Mutating a nanobody against a bacterial DUF2218 domain-containing protein

The target, a bacterial DUF2218 domain-containing protein: MIVLQIVPRAGTDAYKLLRDKVTHEARTWSWRNKAKTRLQHVQKRAGYIEVGSAEGVVVAQIVPAKESDQFFLAEKFIGRLIAWFADDLATINLQFLDVPRTKKKK

The starting nanobody, numbered sequentially along the chain: EVQLVESGGGVVQPGGSLRLSCAASGFTFDMSVLYWYRQAAGIERELIATISMFLTTYYVDSVKGRFTISRDNSENTMYLQMNSLRAEDTGLYYCARQDILNNGPKYWGQGTLVTVSS

The predicted pose of the binder on its target:
Amino acid sequence: MIVLQIVPRAGTDAYKLLRDKVTHEARTWSWRNKAKTRLQHVQKRAGYIEVGSAEGVVVAQIVPAKESDQFFLAEKFIGRLIAWFADDLATINLQFLDVPRTKKKK
Amino acid sequence: EVQLVESGGGVVQPGGSLRLSCAASGFTFDMSVLYWYRQAAGIERELIATISMFLTTYYVDSVKGRFTISRDNSENTMYLQMNSLRAEDTGLYYCARQDILNNGPKYWGQGTLVTVSS
């Protein structure tokens, strides 16, 4: 599972920046829904990205159509975050999180 | 200060149900992926369920269809509904989260004991 936290510099709302950029300017990314909580790449078959806001921090989860699409979506999304918001962001965290898979006792 | 407190463990018969709770404090709950682990006597902790910030859930095969992980961000609480309990589900149950600032070890509660016996 790939999740991200996108942390802005002080006094900045990262979700507002992302929402406004995608809504008004972006050509390769768009909103999949009216609530503006699901980002899609122009390669729509790859899946989408769930986005939300927690205290001005964007929280995101990659929802790929197939497992390999998660790396495509993550790469393209991070590249746009850097290109659009390099002066506005403090940190981009990407986490490869565990999902349950039983391991034998060692 | 990060704190996780499990509750709701107890003794039940096979086929019974329990609901575990994990009360969280000292971190931004809605930014975190949350986990349930269990530990039977003499073995290492096992990751059994994961829930994302967007309510996406994952389960180990041995509990899939019997256990349901959920979260209530307004109450800073995670739950594990355990149905159709088996003797093999006996163990100490822990809630956990990974700290986004450290990218290090998961923070752990003290655990709540579940005993399934006839």
């Amino acid at each position: 599972m790939i999740v991200l936290q996108i942390v802005p510099r002080a006094g900045t709302d990262a979700y507002k920046l992302l929402r406004d950029k995608v809504t008004h300017e972006a050509r390769t990314w768009s909103w999949r829904n009216k609530a503006k909580t699901r980002l899609q790449h122009v390669q729509k078959r790859a899946g989408y990205i769930e986005v939300g806001s927690a205290e001005g921090v964007v929280v995101a989860q990659i929802v790929p159509a197939k497992e390999s699409d998660q790396f495509f979506l993550a790469e393209k999304f991070i590249g746009r975050l850097i290109a659009w918001f390099a002066d506005d962001l403090a940190t981009i965290n990407l986490q490869f999180l565990d999902v349950p898979r039983t391991k034998k006792k060692k | 200060e990060v704190q996780l407190v499990e509750s709701g463990g107890g003794v039940v018969q096979p086929g019974g149900s329990l609901r575990l709770s994990c009360a969280a404090s000292g971190f931004t709950f809605d930014m975190s992926v949350l986990y349930w682990y269990r530990q039977a006597a003499g073995i290492e902790r096992e990751l059994i369920a994961t829930i994302s910030m967007f309510l996406t859930t994952y389960y180990v095969d041995s509990v899939k269809g019997r256990f349901t992980i959920s979260r209530d961000n307004s109450e800073n609480t995670m739950y594990l509904q355990m149905n159709s309990l088996r003797a093999e589900d006996t163990g100490l149950y822990y809630c956990a989260r990974q700290d986004i600032l450290n990218n290090g070890p998961k923070y752990w509660g003290q655990g709540t004991l579940v005993t399934v016996s006839s």

Nothing here was measured; all structures and outcomes are computed predictions.

In the first step, swapping in F29S/Y58K left predicted binding about the same. Binder Tyr58 in CDR2 had rested on target Met1, Val99 and Pro100, and lysine kept only Met1. In CDR1, Ser29 grazed target Ala54, where Phe29 had held no lasting contact. The pose shifted, and new contacts, including a hydrogen bond from binder Thr28 to target Glu55, may have offset the losses. The starting design remained the running best.

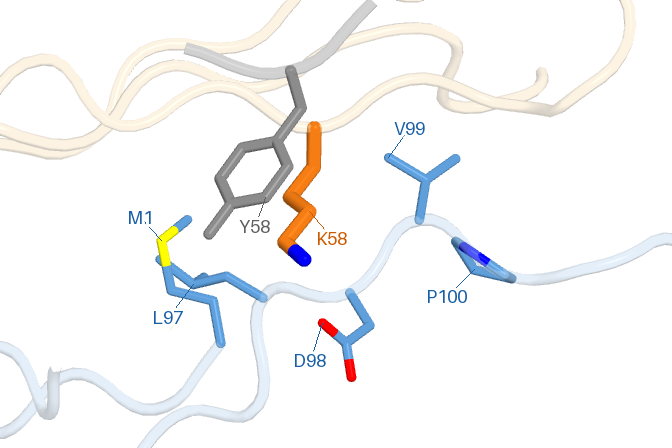
Y58K, with the old side chain gray, the new one orange, and target Met1 and Leu97 through Pro100 blue. Only one of the repeated predictions is pictured each time, with dashes for its possible hydrogen bonds; the text follows the consensus of the predictions, so the two can differ.

Against the target, the M53F/Y58K variant was predicted to perform worse than the running best. Binder Met53 in CDR2 had lain against target Val3, and the variant could not be placed reliably. A rigid ring may fit there less well than flexible methionine, though Y58K could also have been costly without F29S.

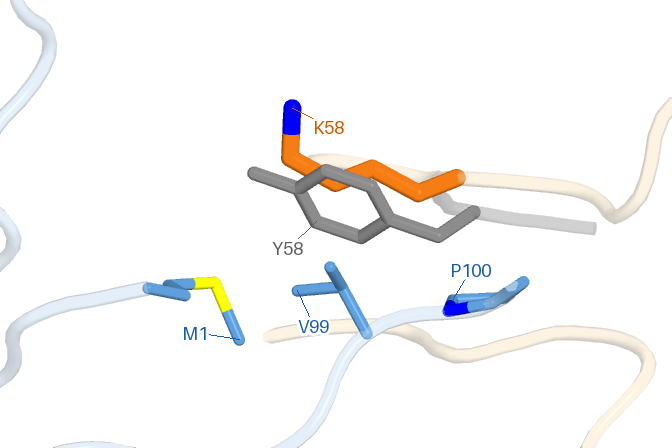
Y58K beside target Met1, Val99 and Pro100.

For Y35M/Y59I, the predicted outcome was essentially no change in affinity, and neither mutation was kept. Binder Tyr35 in CDR1 had only brushed target Leu97 and Asp98, and methionine made no lasting contact. In CDR2, Ile59 skimmed target Pro100 as Tyr59 had. Both rings were peripheral in this pose, which probably made them dispensable.

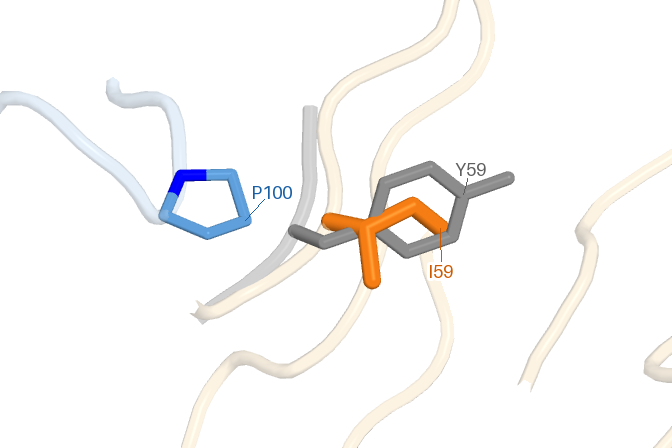
Y59I beside target Pro100.

Introducing F54E/I100P made the nanobody a far weaker predicted binder, with no dependable pose. Binder Phe54 in CDR2 had covered a patch of target strands formed by Glu50, Val51, Gly52, Val59, Ala60 and Gln61, while Ile100 in CDR3 had touched target Gln5. Glutamate would put a like charge near target Glu50, and proline would constrain CDR3, so either could have hurt.

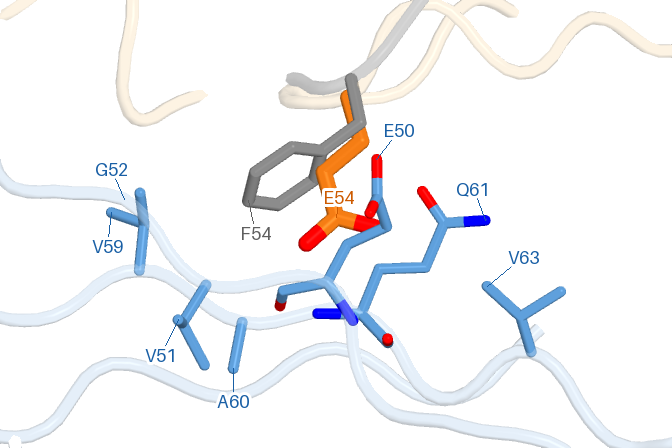
F54E laid onto the earlier pose, with target Glu50 through Gly52, Val59 through Gln61, and Val63.

The T50R/M53T variant fared far worse than the running best in the prediction. Binder Thr50 in CDR2 had sat just within reach of target Met1 and Asp98 through Pro100, possibly leaving little room for arginine. Threonine at binder position 53 may also have been too short to reach target Val3. No trustworthy pose emerged to check either idea.

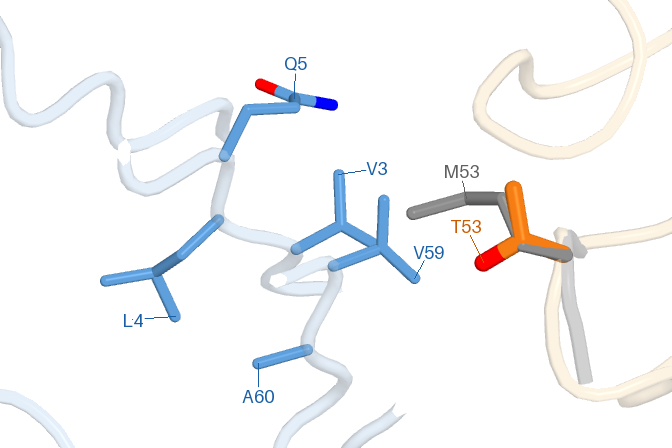
M53T laid onto the earlier pose, near target Val3, Leu4, Gln5, Val59 and Ala60.

With F54Y/I100M, the prediction was a large loss of affinity, and the binding mode became uncertain. Tyrosine adds only a hydroxyl to binder Phe54, but burying that group against the target strands without a partner could be expensive. The branched binder Ile100 beside target Gln5 was replaced too, so the hydroxyl cannot be blamed alone.

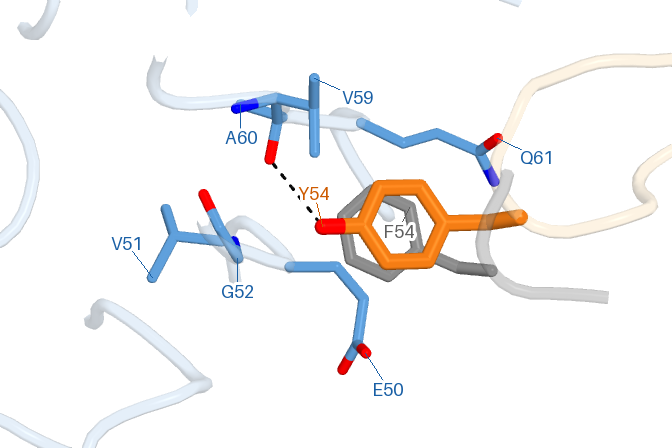
F54Y with target Glu50 through Gly52 and Val59 through Gln61.

Putting in Y35N/M53W left a far weaker binder, as modelled. The variant had no reliable placement. Tryptophan may have been too bulky where binder Met53 had met target Val3. Binder position 35 had tolerated methionine earlier, but that says little about a short, polar asparagine.

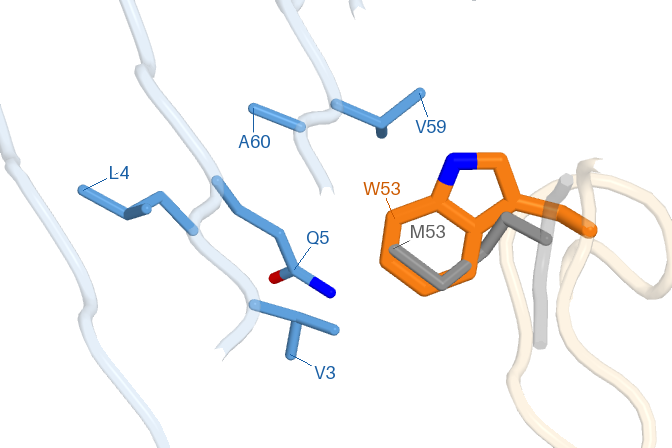
M53W near target Val3, Leu4, Gln5, Val59 and Ala60.

Against the target, G104N/P105R was predicted to perform far better than the running best. Neither CDR3 position had held a steady contact before. Now binder Asn104 lay against target Gln95, while Arg105 still had no lasting partner. Binder Tyr58 gained a hydrogen bond to target Gln61 and binder Leu101 reached target Gln5, although binder Met31 lost its backbone hydrogen bond to that residue. Replacing glycine and proline together may have reshaped the loop and reseated the nanobody. Both mutations were carried forward.

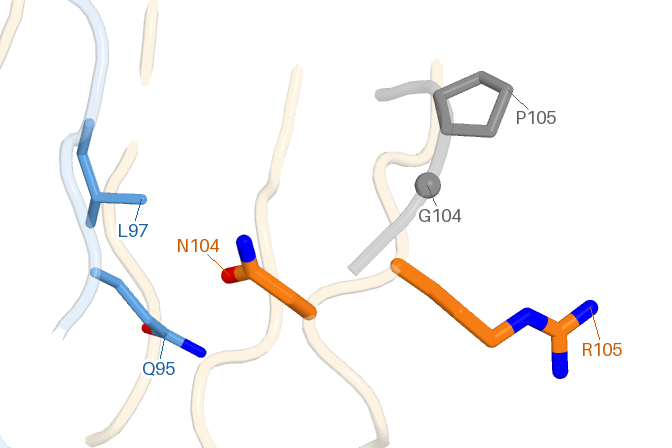
G104N/P105R near target Gln95 and Leu97, with the old binder laid onto the new pose.

The next step, M31F/L55G, brought no real change in predicted affinity and was not kept. In CDR1, binder Met31 had touched target Val59, and phenylalanine added target Ala54. Binder position 55 in CDR2 made no steady contact either way. Binder Asn104 lost its contact with target Gln95, so gains and losses may have cancelled.

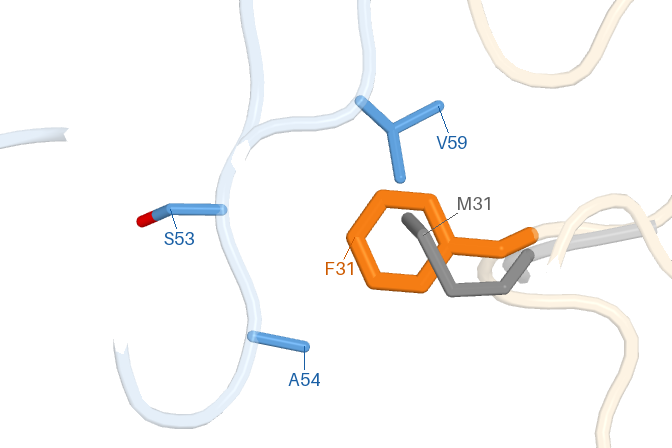
M31F beside target Ser53, Ala54 and Val59.

Swapping in Y35M/F54S weakened predicted binding greatly and left no credible pose. Serine is probably too small and polar to replace the ring of binder Phe54 on the target strands. Binder Tyr35 leaned on target Asp98 in this running best, so Y35M may also have cost more than it had earlier.

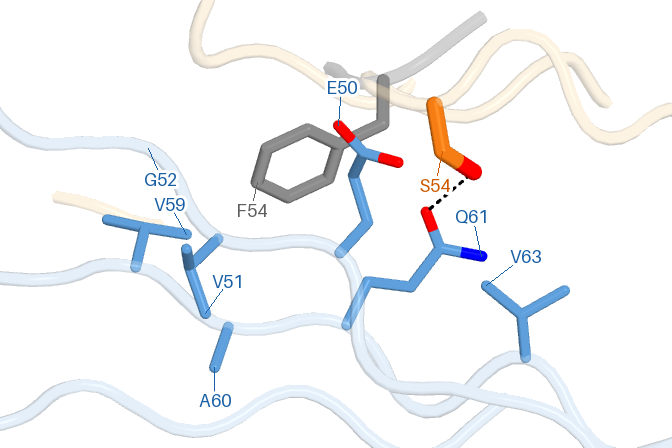
F54S with target Glu50 through Gly52, Val59 through Gln61, and Val63.

The M53G/I100Y variant was computed to perform far worse than the running best. Binder Met53 had been touching target Val59, while binder Ile100 had sat against target Gln5 and Leu97, with a backbone hydrogen bond to the former. Glycine may have loosened CDR2 and tyrosine crowded CDR3, but the new pose was too uncertain to tell.

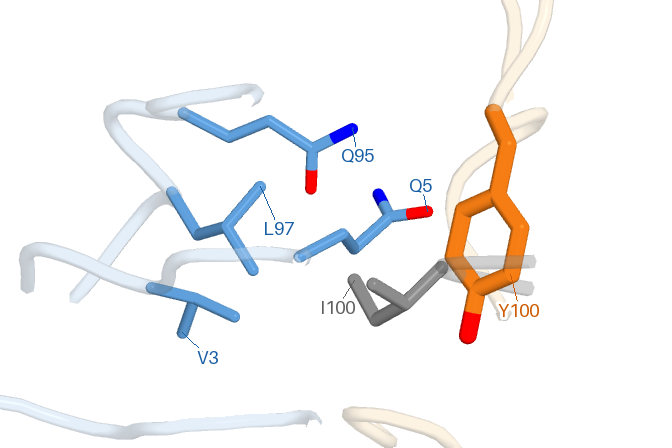
I100Y laid onto the earlier pose, near target Val3, Gln5, Gln95 and Leu97.

For T50V/F54T, the predicted outcome was a large loss of affinity. Valine resembles threonine in shape but lacks its hydroxyl, and the hydrogen bond from binder Thr50 to the backbone of target Asp98 disappeared. Binder Thr54 touched target Glu50 and hydrogen-bonded to Gln61, but left most of the phenylalanine's patch uncovered. The pose shifted, and the new polar contacts apparently did not compensate.

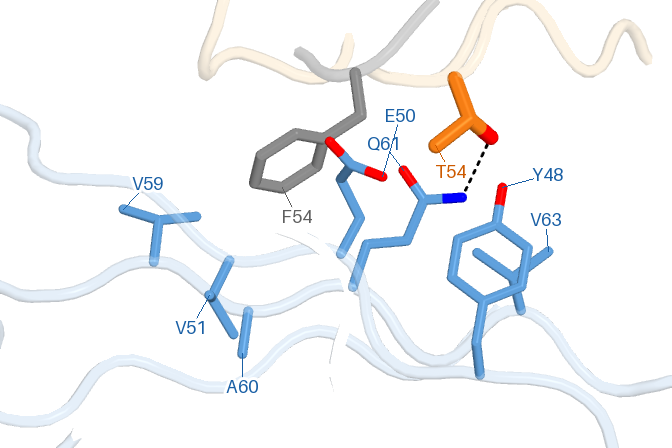
F54T among target residues including Tyr48, Glu50, Val59 and Gln61.

Introducing M31F/N104L left an about equally good predicted binder, so the running best stood. Binder Phe31 spread from target Val59 onto Ser53 and Ala54, while binder Ser52 lost contact with target Met1. Binder Leu104 rested on target Gln95 as asparagine had, suggesting that an amide was not essential there.

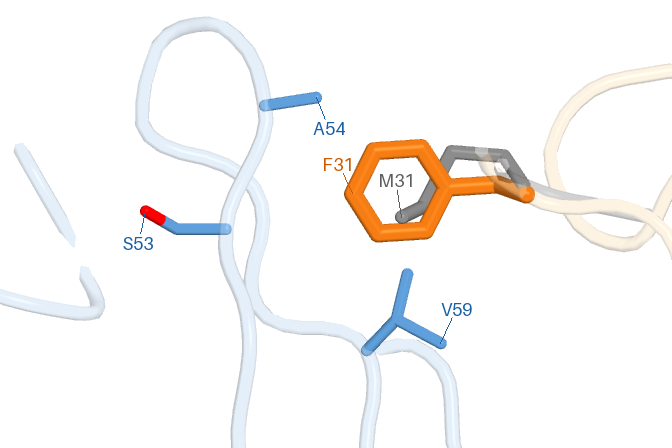
M31F with target Ser53, Ala54 and Val59.

Against the target, L101W/K106H did worse than the running best in the prediction. In CDR3, binder Leu101 had lain against target Gln5, whereas tryptophan merely grazed target Asn93. Binder Lys106 had formed a salt bridge with target Asp98, which the shorter, mostly neutral histidine did not replace. Binder Tyr35 and Thr50 also let go of that aspartate, so losses around it may have mattered.

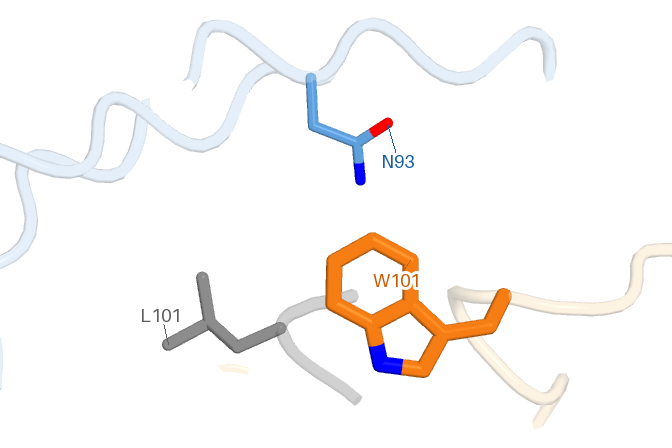
L101W near target Asn93, with the old binder laid onto the new pose.

With M31F/L34M, the prediction was a gain of affinity. Binder Phe31 covered target Gly52, Ser53, Ala54 and Val59, where methionine had reached only Val59. Such small residues leave room for a flat ring to approach the strand. Binder Asp30 also gained target Ala54, and binder Leu101 gained target Val59 as binder Met53 and Phe54 lost it. Position 34 in CDR1 made no steady contact, but M31F had brought no gain with other partners, so Met34 may have helped indirectly. The pair joined the running best.

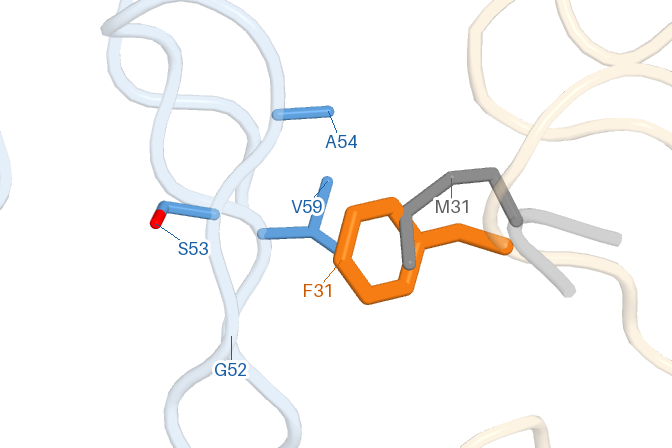
M31F beside target Gly52, Ser53, Ala54 and Val59.

Putting in F54D/Y58A produced a far weaker predicted binder. Binder Asp54 hydrogen-bonded to target Tyr48 and Gln61, but gave up Val51, Gly52 and Ala60 and sat against the like-charged Glu50. Binder Ala58 kept only target Pro100, losing Met1, Val99 and the tyrosine's hydrogen bond to Gln61. The added hydrogen bonds seemed a poor exchange for broad aromatic packing.

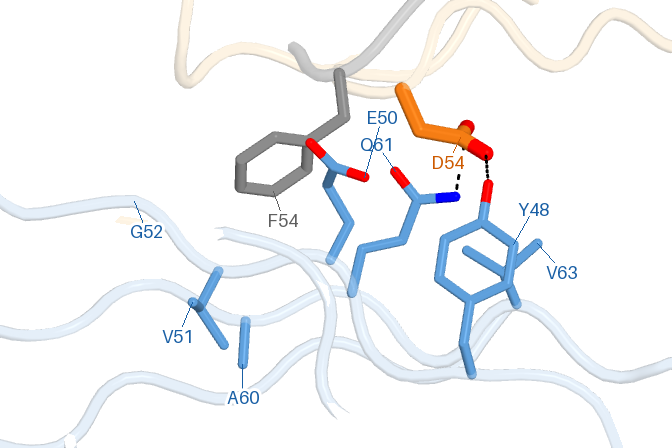
F54D among target residues including Tyr48, Glu50, Gln61 and Val63.

The F31M/Y58K variant was predicted to perform far worse than the running best. Back as methionine, binder residue 31 lost target Gly52 and Ser53. Binder Lys58 stayed on target Val99 and Pro100 but lost Met1 and the hydrogen bond to Gln61. The starting design had lacked that bond, which might explain why Y58K was tolerated in the first step, though the two mutations here cannot be separated.

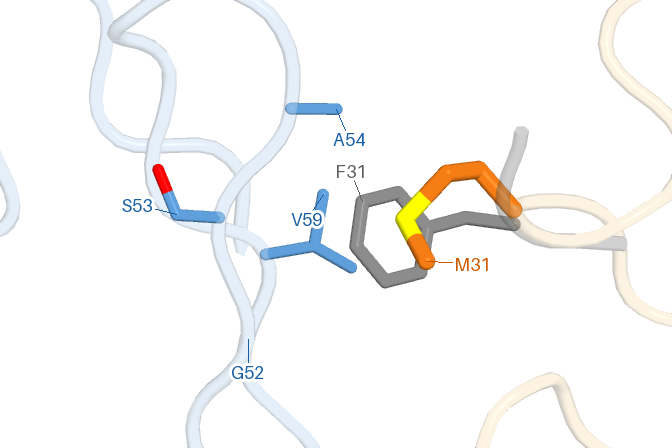
F31M beside target Gly52, Ser53, Ala54 and Val59.

For T50A/F54I, the computed result was a large loss of affinity, with no settled pose. Alanine lacks the hydroxyl that binder Thr50 offered the backbone of target Asp98. Isoleucine kept binder position 54 hydrophobic, but its branched shape may have matched the target strands less well than a flat ring.

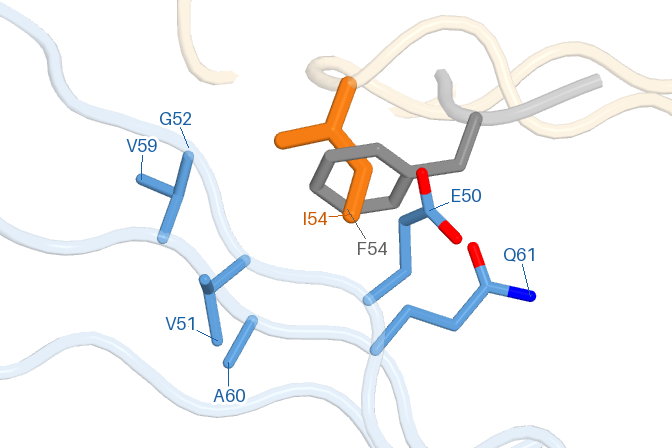
F54I with target Glu50 through Gly52 and Val59 through Gln61.

Swapping in D30I/T50F left predicted binding far weaker. In CDR1, binder Ile30 only brushed target Ala54 and Val59, where Asp30 had rested on the alanine. Binder Phe50 traded the hydrogen bond to target Asp98 for contact with Met1 and Leu97. The pose shifted, perhaps to accommodate the ring, and binder Phe31 came off target Gly52 and Ser53.

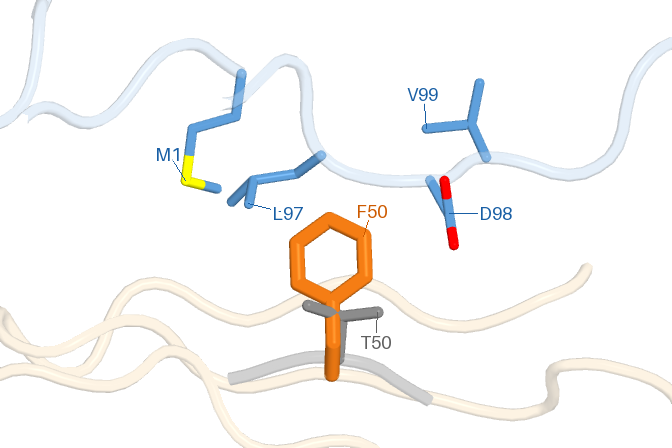
T50F near target Met1, Leu97, Asp98 and Val99, with the old binder laid onto the new pose.

The overall best design carried M31F/L34M/G104N/P105R, had a confidently modelled interface, and was predicted to bind far better than the start: EVQLVESGGGVVQPGGSLRLSCAASGFTFDFSVMYWYRQAAGIERELIATISMFLTTYYVDSVKGRFTISRDNSENTMYLQMNSLRAEDTGLYYCARQDILNNNRKYWGQGTLVTVSS

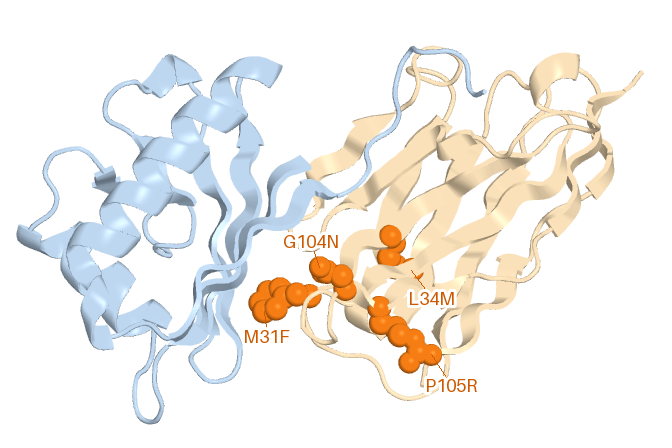
The whole final complex, with the target pale blue, the binder pale orange, and side chains that differ from the start as orange spheres.

For this target, the predictions favored flat aromatic side chains on the strands: binder Phe54 over target Glu50 through Gly52, Ala60 and Gln61, and binder Phe31, accompanied by Met34, over target Gly52 through Ala54 and Val59. Tyrosine suited binder position 58, where it could both lie on target Met1, Val99 and Pro100 and hydrogen-bond to Gln61. Around target Asp98, the favored binder residues were a small hydroxyl-bearing Thr50 and a positive Lys106. In CDR3, they were aliphatic Ile100 and Leu101 against target Gln5 and Val59, with Asn104 and Arg105 replacing glycine and proline. Binder Val33, Leu47 and Ser52 also made contacts but were never varied.

The predictions argued against replacing binder Phe54, even with tyrosine, against removing the hydroxyl or adding bulk at position 50, and against disturbing Ile100 or the salt bridge from Lys106. Every variant that replaced binder Met53 also lost ground, which its sparse contacts do not explain. Since all mutations came in pairs, these preferences are inferences, firmest where they recurred with different partners.